The target was the CHAD domain-containing protein from Methylobacterium.

Target sequence: MEDFKADLRRQMREIDIATGAAADACLPGLLRRLKHHQNRIAHSGLPLLKLYRTWRIHRLSAAVAEARWHVEQGRLARMGGLAGRR

Starting nanobody (VHH), numbered sequentially along the chain: QVQLVESGGGLVQAGGTLKLSCAASGSISNIQLMAWYRQAPGKQRELVASILRDGGTEYADSVKGRFTISKDNAENTLYLRMNSLKPEDTAVYYCKALKSGYYGLEPYWGQGTQVTVSS

The two are predicted to dock like this:
């Protein structure tokens, strides 16, 4: 019984570590794409192009936030502090 | 997108060895992580082992020292070598890939391969 609960907690920590590492690898690309659209929106003279870039910026900002959250969960899981919270 | 096909499952006696393969095809250049999961009847799917693009590995405590994950980058094939198999290793084994998409990580799963370990 106790071994089963401990095994579940270990499994959650391992998932958080693996996902955090993958998100960390993904993050530089997300940031480059976000910066690209942020830099270009000021020079977008066409209204539809401005709407497109605004939408891309919102989507990419959300993706960056999610990736950073996964990175932090992996960091915490490696430290042993929050591995079982889920 | 990404297709994952597992093979190598089967029936094996306790103490035996088995090697699982997962062939990845399609748009595979941005895969950041591949992993093996397993699901026994009546249980939740659990992580068995993972390997990052850079080669870093993680293992579930229940399989450390017995299982080895590896990847052949030339063939885009993920492996799981399972030694010292136990009846509790009986499960459907699934391959997973996490690919970097434009808006973050995209998960892909195989259809699974059955591993049965008899006493």
């Amino acid at each position: 019984m106790e071994d089963f609960k401990a095994d579940l907690r270990r499994q959650m920590r391992e998932i958080d570590i693996a996902t955090g590492a993958a998100a960390d690898a993904c993050l530089p690309g997300l940031l480059r794409r976000l910066k690209h659209h942020q830099n270009r929106i000021a020079h977008s003279g066409l209204p539809l192009l401005k709407l497109y870039r605004t939408w891309r910026i919102h989507r990419l900002s959300a993706a960056v936030a999610e990736a950073r959250w996964h990175v932090e969960q992996g960091r915490l899981a490696r430290m042993g502090g929050l591995a079982g919270r889920r | 997108q990404v297709q994952l096909v597992e093979s190598g499952g089967g029936l094996v006696q306790a103490g035996g060895t088995l090697k699982l393969s997962c062939a990845a095809s399609g748009s595979i250049s941005n895969i950041q992580l591949m992993a093996w999961y397993r699901q026994a009847p009546g249980k939740q799917r659990e992580l068995v082992a993972s390997i990052l693009r850079d080669g870093g590995t993680e293992y579930a405590d229940s399989v450390k020292g017995r299982f080895t994950i590896s990847k052949d980058n030339a063939e885009n094939t993920l492996y799981l070598r399972m030694n010292s198999l136990k009846p509790e290793d009986t499960a459907v084994y699934y391959c997973k890939a996490l690919k970097s998409g434009y808006y973050g990580l995209e998960p892909y799963w195989g259809q699974g391969t059955q591993v049965t370990v008899s006493s």

All structures and outcomes here were computed, so each verdict reflects a predicted interface and not a measured affinity.

## Mutant 1: p.Gly104Met

The CDR3 edit p.Gly104Met was inferior by the score to the reference (the best design so far, here the starting nanobody). Gly104 had only grazed target Cys26, Leu30 and Ala63, and with methionine the model found no reliable binding pose. The loop may have lacked room for a side chain, or needed glycine's backbone freedom.

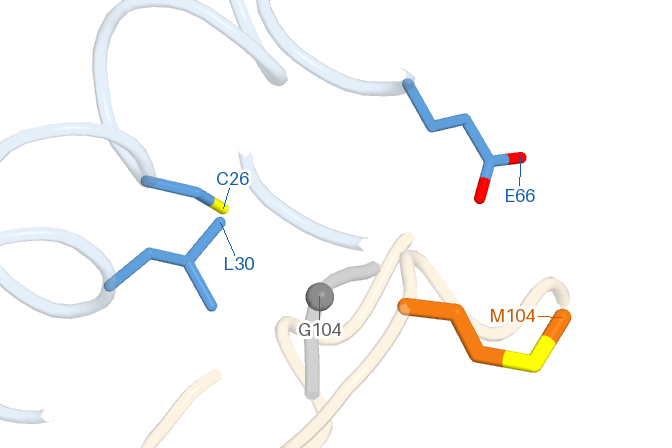
Binder p.Gly104Met, with the old side chain gray, the new one orange, and target Cys26, Leu30 and Glu66 blue. Throughout, dashed lines are the polar contacts of just the one model drawn; the text goes by what most predictions agree on, which may be fewer bonds.

## Mutant 2: p.Tyr103Ile

With p.Tyr103Ile, the nanobody underperformed the reference in silico. This CDR3 tyrosine had hydrogen-bonded to target Arg56 and lain against Arg56, Arg59 and Leu60. The mutant could not be placed confidently, plausibly because isoleucine offers neither a hydroxyl nor a flat ring to set against arginines.

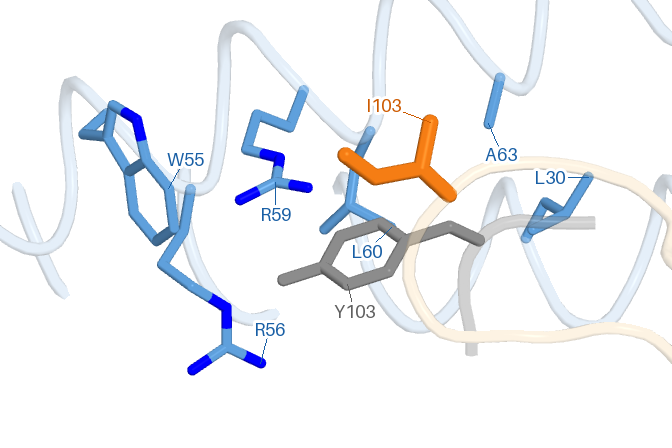
Binder p.Tyr103Ile among target residues including Trp55, Arg56, Arg59 and Leu60.

## Mutant 3: p.Glu58Phe

The CDR2 edit p.Glu58Phe made the design far more likely to bind, by the model, and was carried forward. Glu58 had rested on target Ile17, whereas phenylalanine settled against target Glu14. The ring probably covered that residue's carbon stem, and removing a negative charge near an acidic side chain may also have helped.

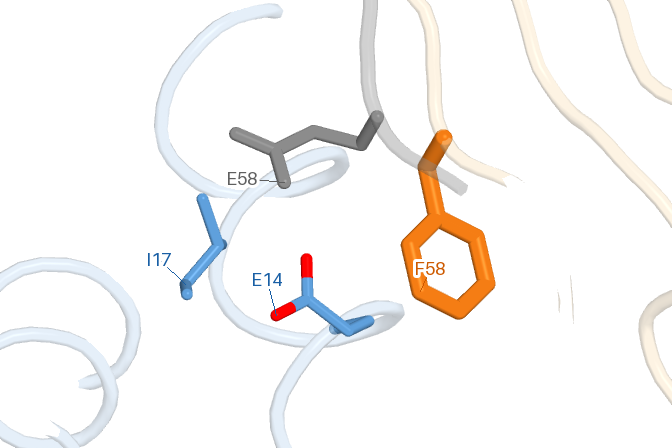
Binder p.Glu58Phe beside target Glu14 and Ile17.

## Mutant 4: p.Gly104Ala

Against the new Phe58 reference, p.Gly104Ala was far inferior by the score. Glycine's faint contacts with target Cys26, Leu30 and Ala63 gave way to an uncertain pose. Since even a methyl group was poorly tolerated, methionine's length was probably not the whole problem earlier, and the loop seemed to need glycine itself.

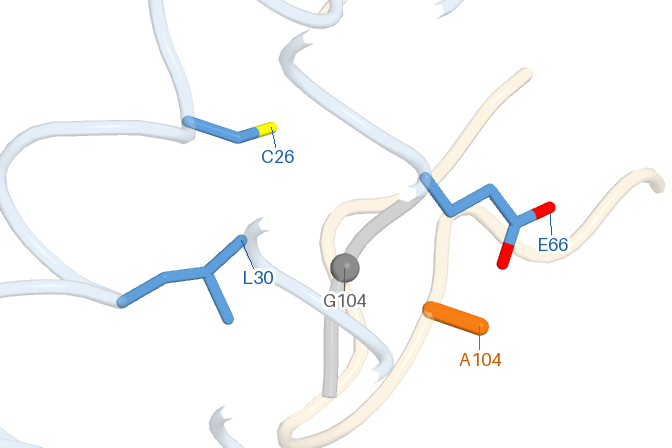
Binder p.Gly104Ala with target Cys26, Leu30 and Glu66.

## Mutant 5: p.Tyr102Asp

In silico, p.Tyr102Asp underperformed the reference by a wide margin. Tyr102, in CDR3, had nestled against target Arg33, Arg56 and Leu60, with hydrogen bonds to His37 and Arg56 and a backbone hydrogen bond to Arg33. Aspartate might look like a natural partner for those arginines, but no dependable pose emerged, suggesting that charge could not replace the ring's reach and surface.

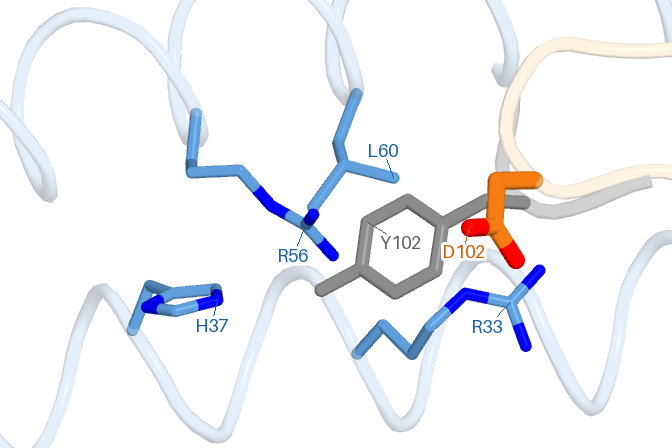
Binder p.Tyr102Asp with target Arg33, His37, Arg56 and Leu60.

## Mutant 6: p.Gly101Ser

The model rated p.Gly101Ser much less likely to bind than the reference. Gly101 had made a backbone hydrogen bond to target Arg33, and the serine version had no clear placement. Serine can form backbone bonds too, so the trouble may have been a CDR3 turn that glycine adopts more easily.

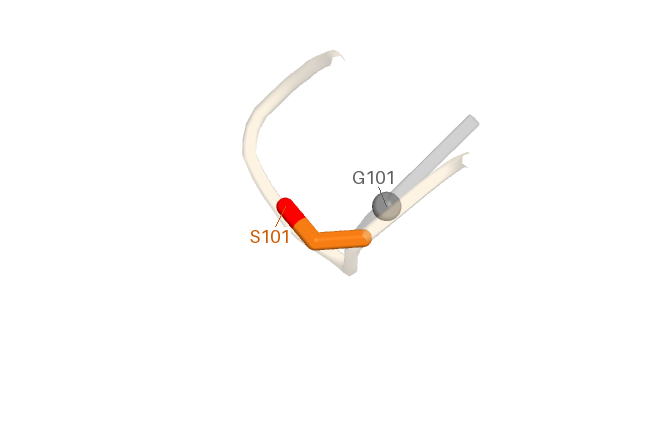
Binder p.Gly101Ser, with no target residue near enough to be drawn.

## Mutant 7: p.Tyr102Ser

The edit p.Tyr102Ser proved greatly inferior to the reference by the score. Serine kept a hydroxyl, but presumably on too short a stalk to reach target His37 and Arg56, and without a ring to cover Arg33 and Leu60. The model did not settle on a complex.

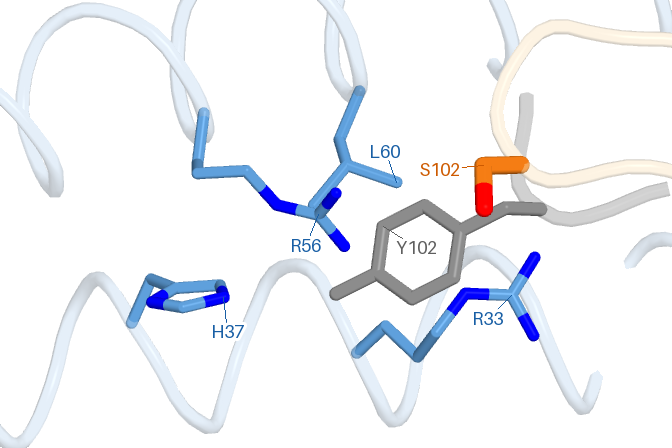
Binder p.Tyr102Ser alongside target Arg33, His37, Arg56 and Leu60.

## Mutant 8: p.Ser50Asp

In CDR2, p.Ser50Asp heavily underperformed the reference in silico. Ser50 had merely brushed target Ala18, so lost contacts hardly explained the result, and the mutant gave no trustworthy pose. One possibility is that a carboxylate was costly to bury beside a nonpolar alanine.

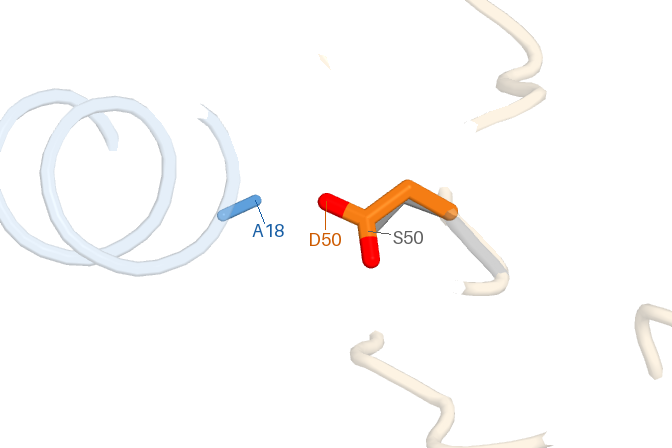
Binder p.Ser50Asp laid onto the earlier design's pose, near target Ala18.

## Mutant 9: p.Gln32Val

The CDR1 edit p.Gln32Val left the design far less likely to bind than the reference, by the model. Gln32 had spanned target Ala22 and Ala25, while valine reached only Ala22. Although a hydrophobic residue might seem to suit two alanines, glutamine's length apparently mattered more.

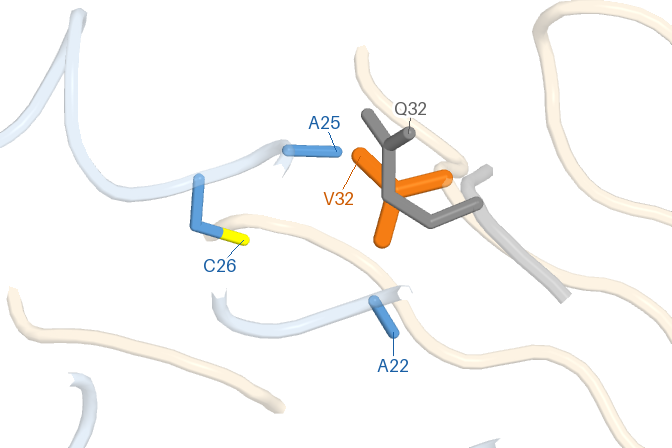
Binder p.Gln32Val with target Ala22, Ala25 and Cys26.

## Mutant 10: p.Gln32Asp

By the score, p.Gln32Asp was far inferior to the reference. Where glutamine had lain across target Ala22 and Ala25, aspartate yielded no convincing arrangement. Like valine it is shorter than glutamine, which again pointed to reach, and its charge probably suited this nonpolar patch poorly.

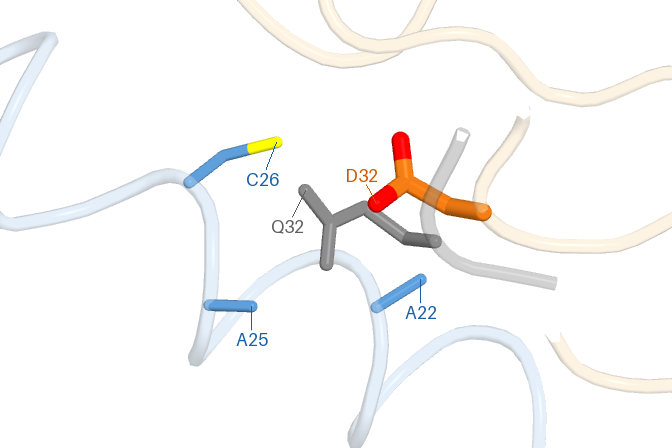
Binder p.Gln32Asp beside target Ala22, Ala25 and Cys26.

## Mutant 11: p.Leu33Val

The CDR1 edit p.Leu33Val outperformed the reference in silico and was kept alongside Phe58. Both leucine and valine sat against target Ala18, so the contact changes lay elsewhere. Binder Leu47 gained a backbone hydrogen bond to target Gln11, binder Phe58 picked up target Arg10, and binder Leu52 moved from target Ala21 to Ala18. The smaller side chain may have let the nanobody seat itself better along the helix.

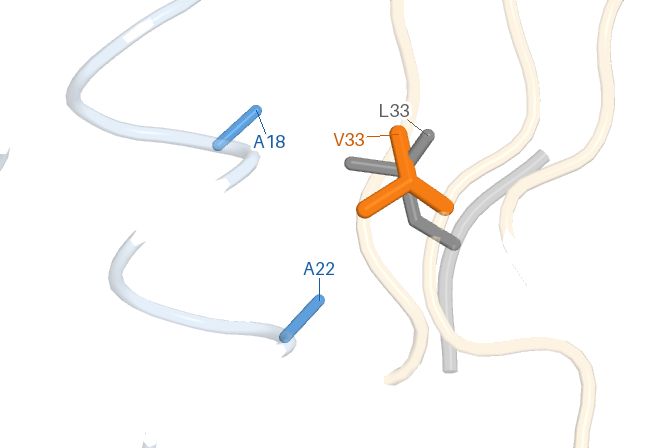
Binder p.Leu33Val with target Ala18 and Ala22.

## Mutant 12: p.Leu105Trp

Added to the Val33 and Phe58 reference, p.Leu105Trp made binding much less likely, by the model. Leu105, in CDR3, had fitted against target Ala22 and Ala23. With tryptophan the pose was unresolved, perhaps because the rigid indole was too bulky for such a close approach to the helix.

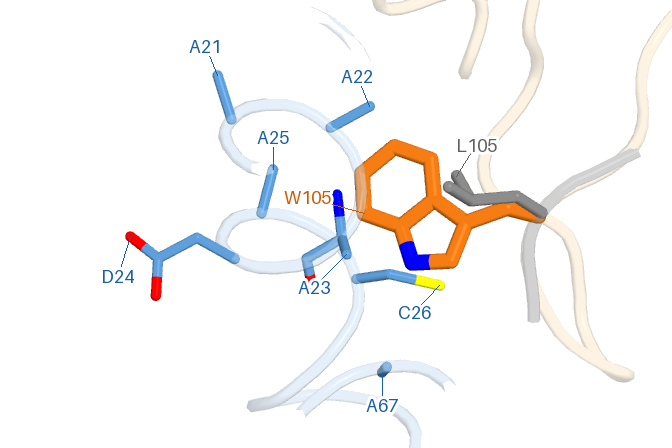
Binder p.Leu105Trp laid onto the earlier design's pose, with target residues including Ala22, Ala23 and Cys26.

## Mutant 13: p.Tyr102Asp

Tried again with Val33 present, p.Tyr102Asp greatly underperformed in silico. In this reference, Tyr102 lacked its hydrogen bonds to target His37 and Arg56, but kept the backbone bond to Arg33 and its packing against Arg33, Arg56 and Leu60. Aspartate again produced no reliable pose, suggesting that the ring's packing mattered in itself.

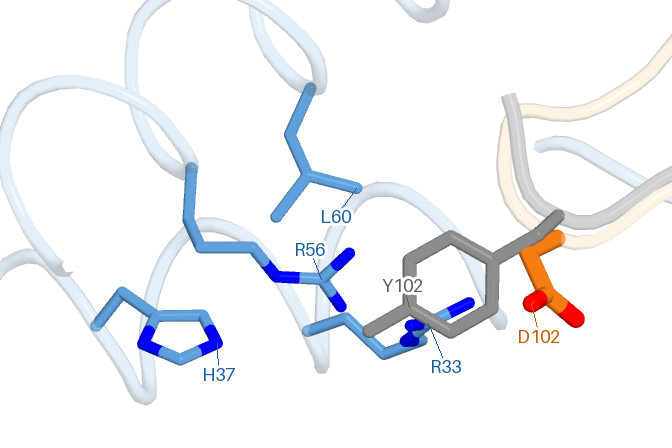
Binder p.Tyr102Asp amid target Arg33, His37, Arg56 and Leu60.

## Mutant 14: p.Ser100Gly

The CDR3 edit p.Ser100Gly was superior by the score and joined Val33 and Phe58 in the reference. Serine had skimmed target Ala22 and Cys26, and glycine skimmed only Cys26. However, binder Gln32 now leaned on Cys26, and binder Gly101 recovered its backbone hydrogen bond to target Arg33, which had lapsed along the way. A smaller, more flexible residue probably let these partners settle closer.

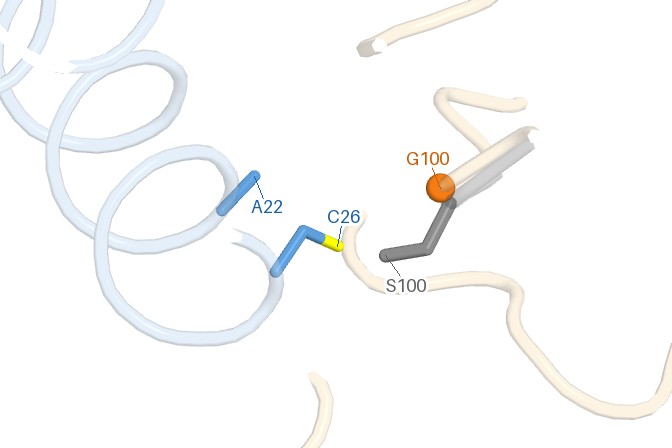
Binder p.Ser100Gly near target Ala22 and Cys26.

## Mutant 15: p.Tyr102Gln

Compared with the updated reference, p.Tyr102Gln was far less likely to bind, by the model. Tyr102 had regained its hydrogen bonds to target His37 and Arg56 while still contacting Arg33 and Leu60. Glutamine can hydrogen-bond and reaches farther than serine or aspartate, yet its complex was also uncertain, strengthening the case for the aromatic ring.

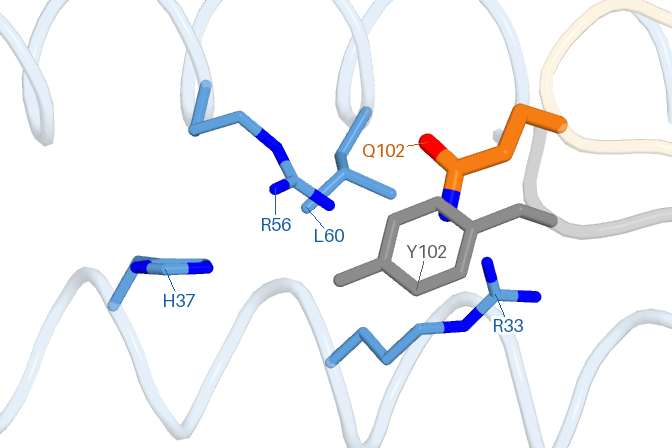
Binder p.Tyr102Gln with target Arg33, His37, Arg56 and Leu60.

## Mutant 16: p.Leu105Gln

The p.Leu105Gln mutant underperformed the reference in silico by a large margin. Leucine's contact with target Ala22 and Ala23 was nonpolar, and a polar amide of similar size left the model without a firm placement. Together with the tryptophan result, this suggested that both size and hydrophobicity counted.

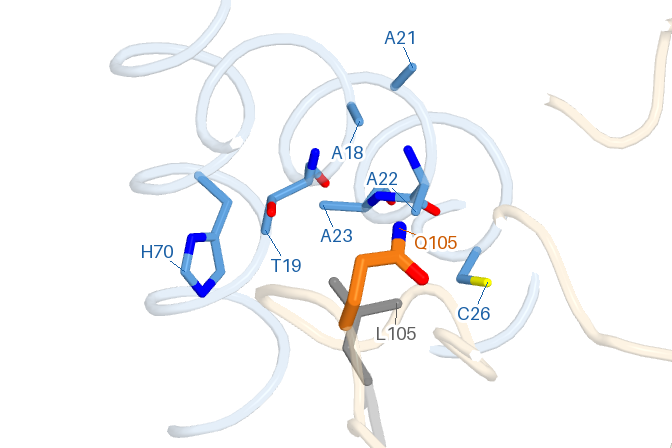
Binder p.Leu105Gln laid onto the earlier design's pose, with target residues including Thr19, Ala22, Ala23 and Cys26.

## The resulting design

The best design overall was mutant 14, which carried p.Leu33Val, p.Glu58Phe and p.Ser100Gly. It was far superior to the start by the score, and its interface was confidently predicted.

Final sequence: QVQLVESGGGLVQAGGTLKLSCAASGSISNIQVMAWYRQAPGKQRELVASILRDGGTFYADSVKGRFTISKDNAENTLYLRMNSLKPEDTAVYYCKALKGGYYGLEPYWGQGTQVTVSS

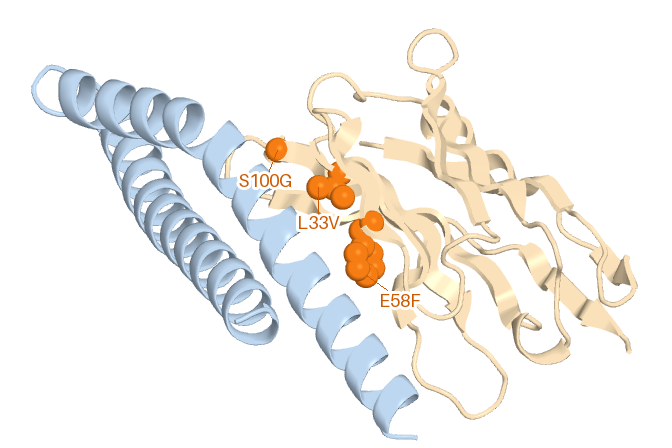
The whole final complex, with the target pale blue, the binder pale orange and side chains that differ from the start as orange spheres.

Against this target, the predictions favored tyrosines at binder positions 102 and 103, supplying rings and hydrogen bonds to the patch around target Arg33, Arg56, Arg59 and Leu60. Around them, glycines at 100, 101 and 104 were preferred, probably to shape the loop.

Along the target's alanine-rich stretch from Ala18 to Cys26, the model favored a long glutamine at binder position 32, a compact valine at 33 and a medium-sized, nonpolar leucine at 105. Near target Arg10, Gln11 and Glu14, it preferred an aromatic ring to an acid at binder position 58. Framework Glu46, Leu47 and Asp61 also held that end, the last through a salt bridge to target Arg10, though none was edited.

The predictions argued against replacing either tyrosine with a nonaromatic residue, adding side chains at 101 or 104, shortening residue 32, placing an acid at 50, or making 105 bulky or polar.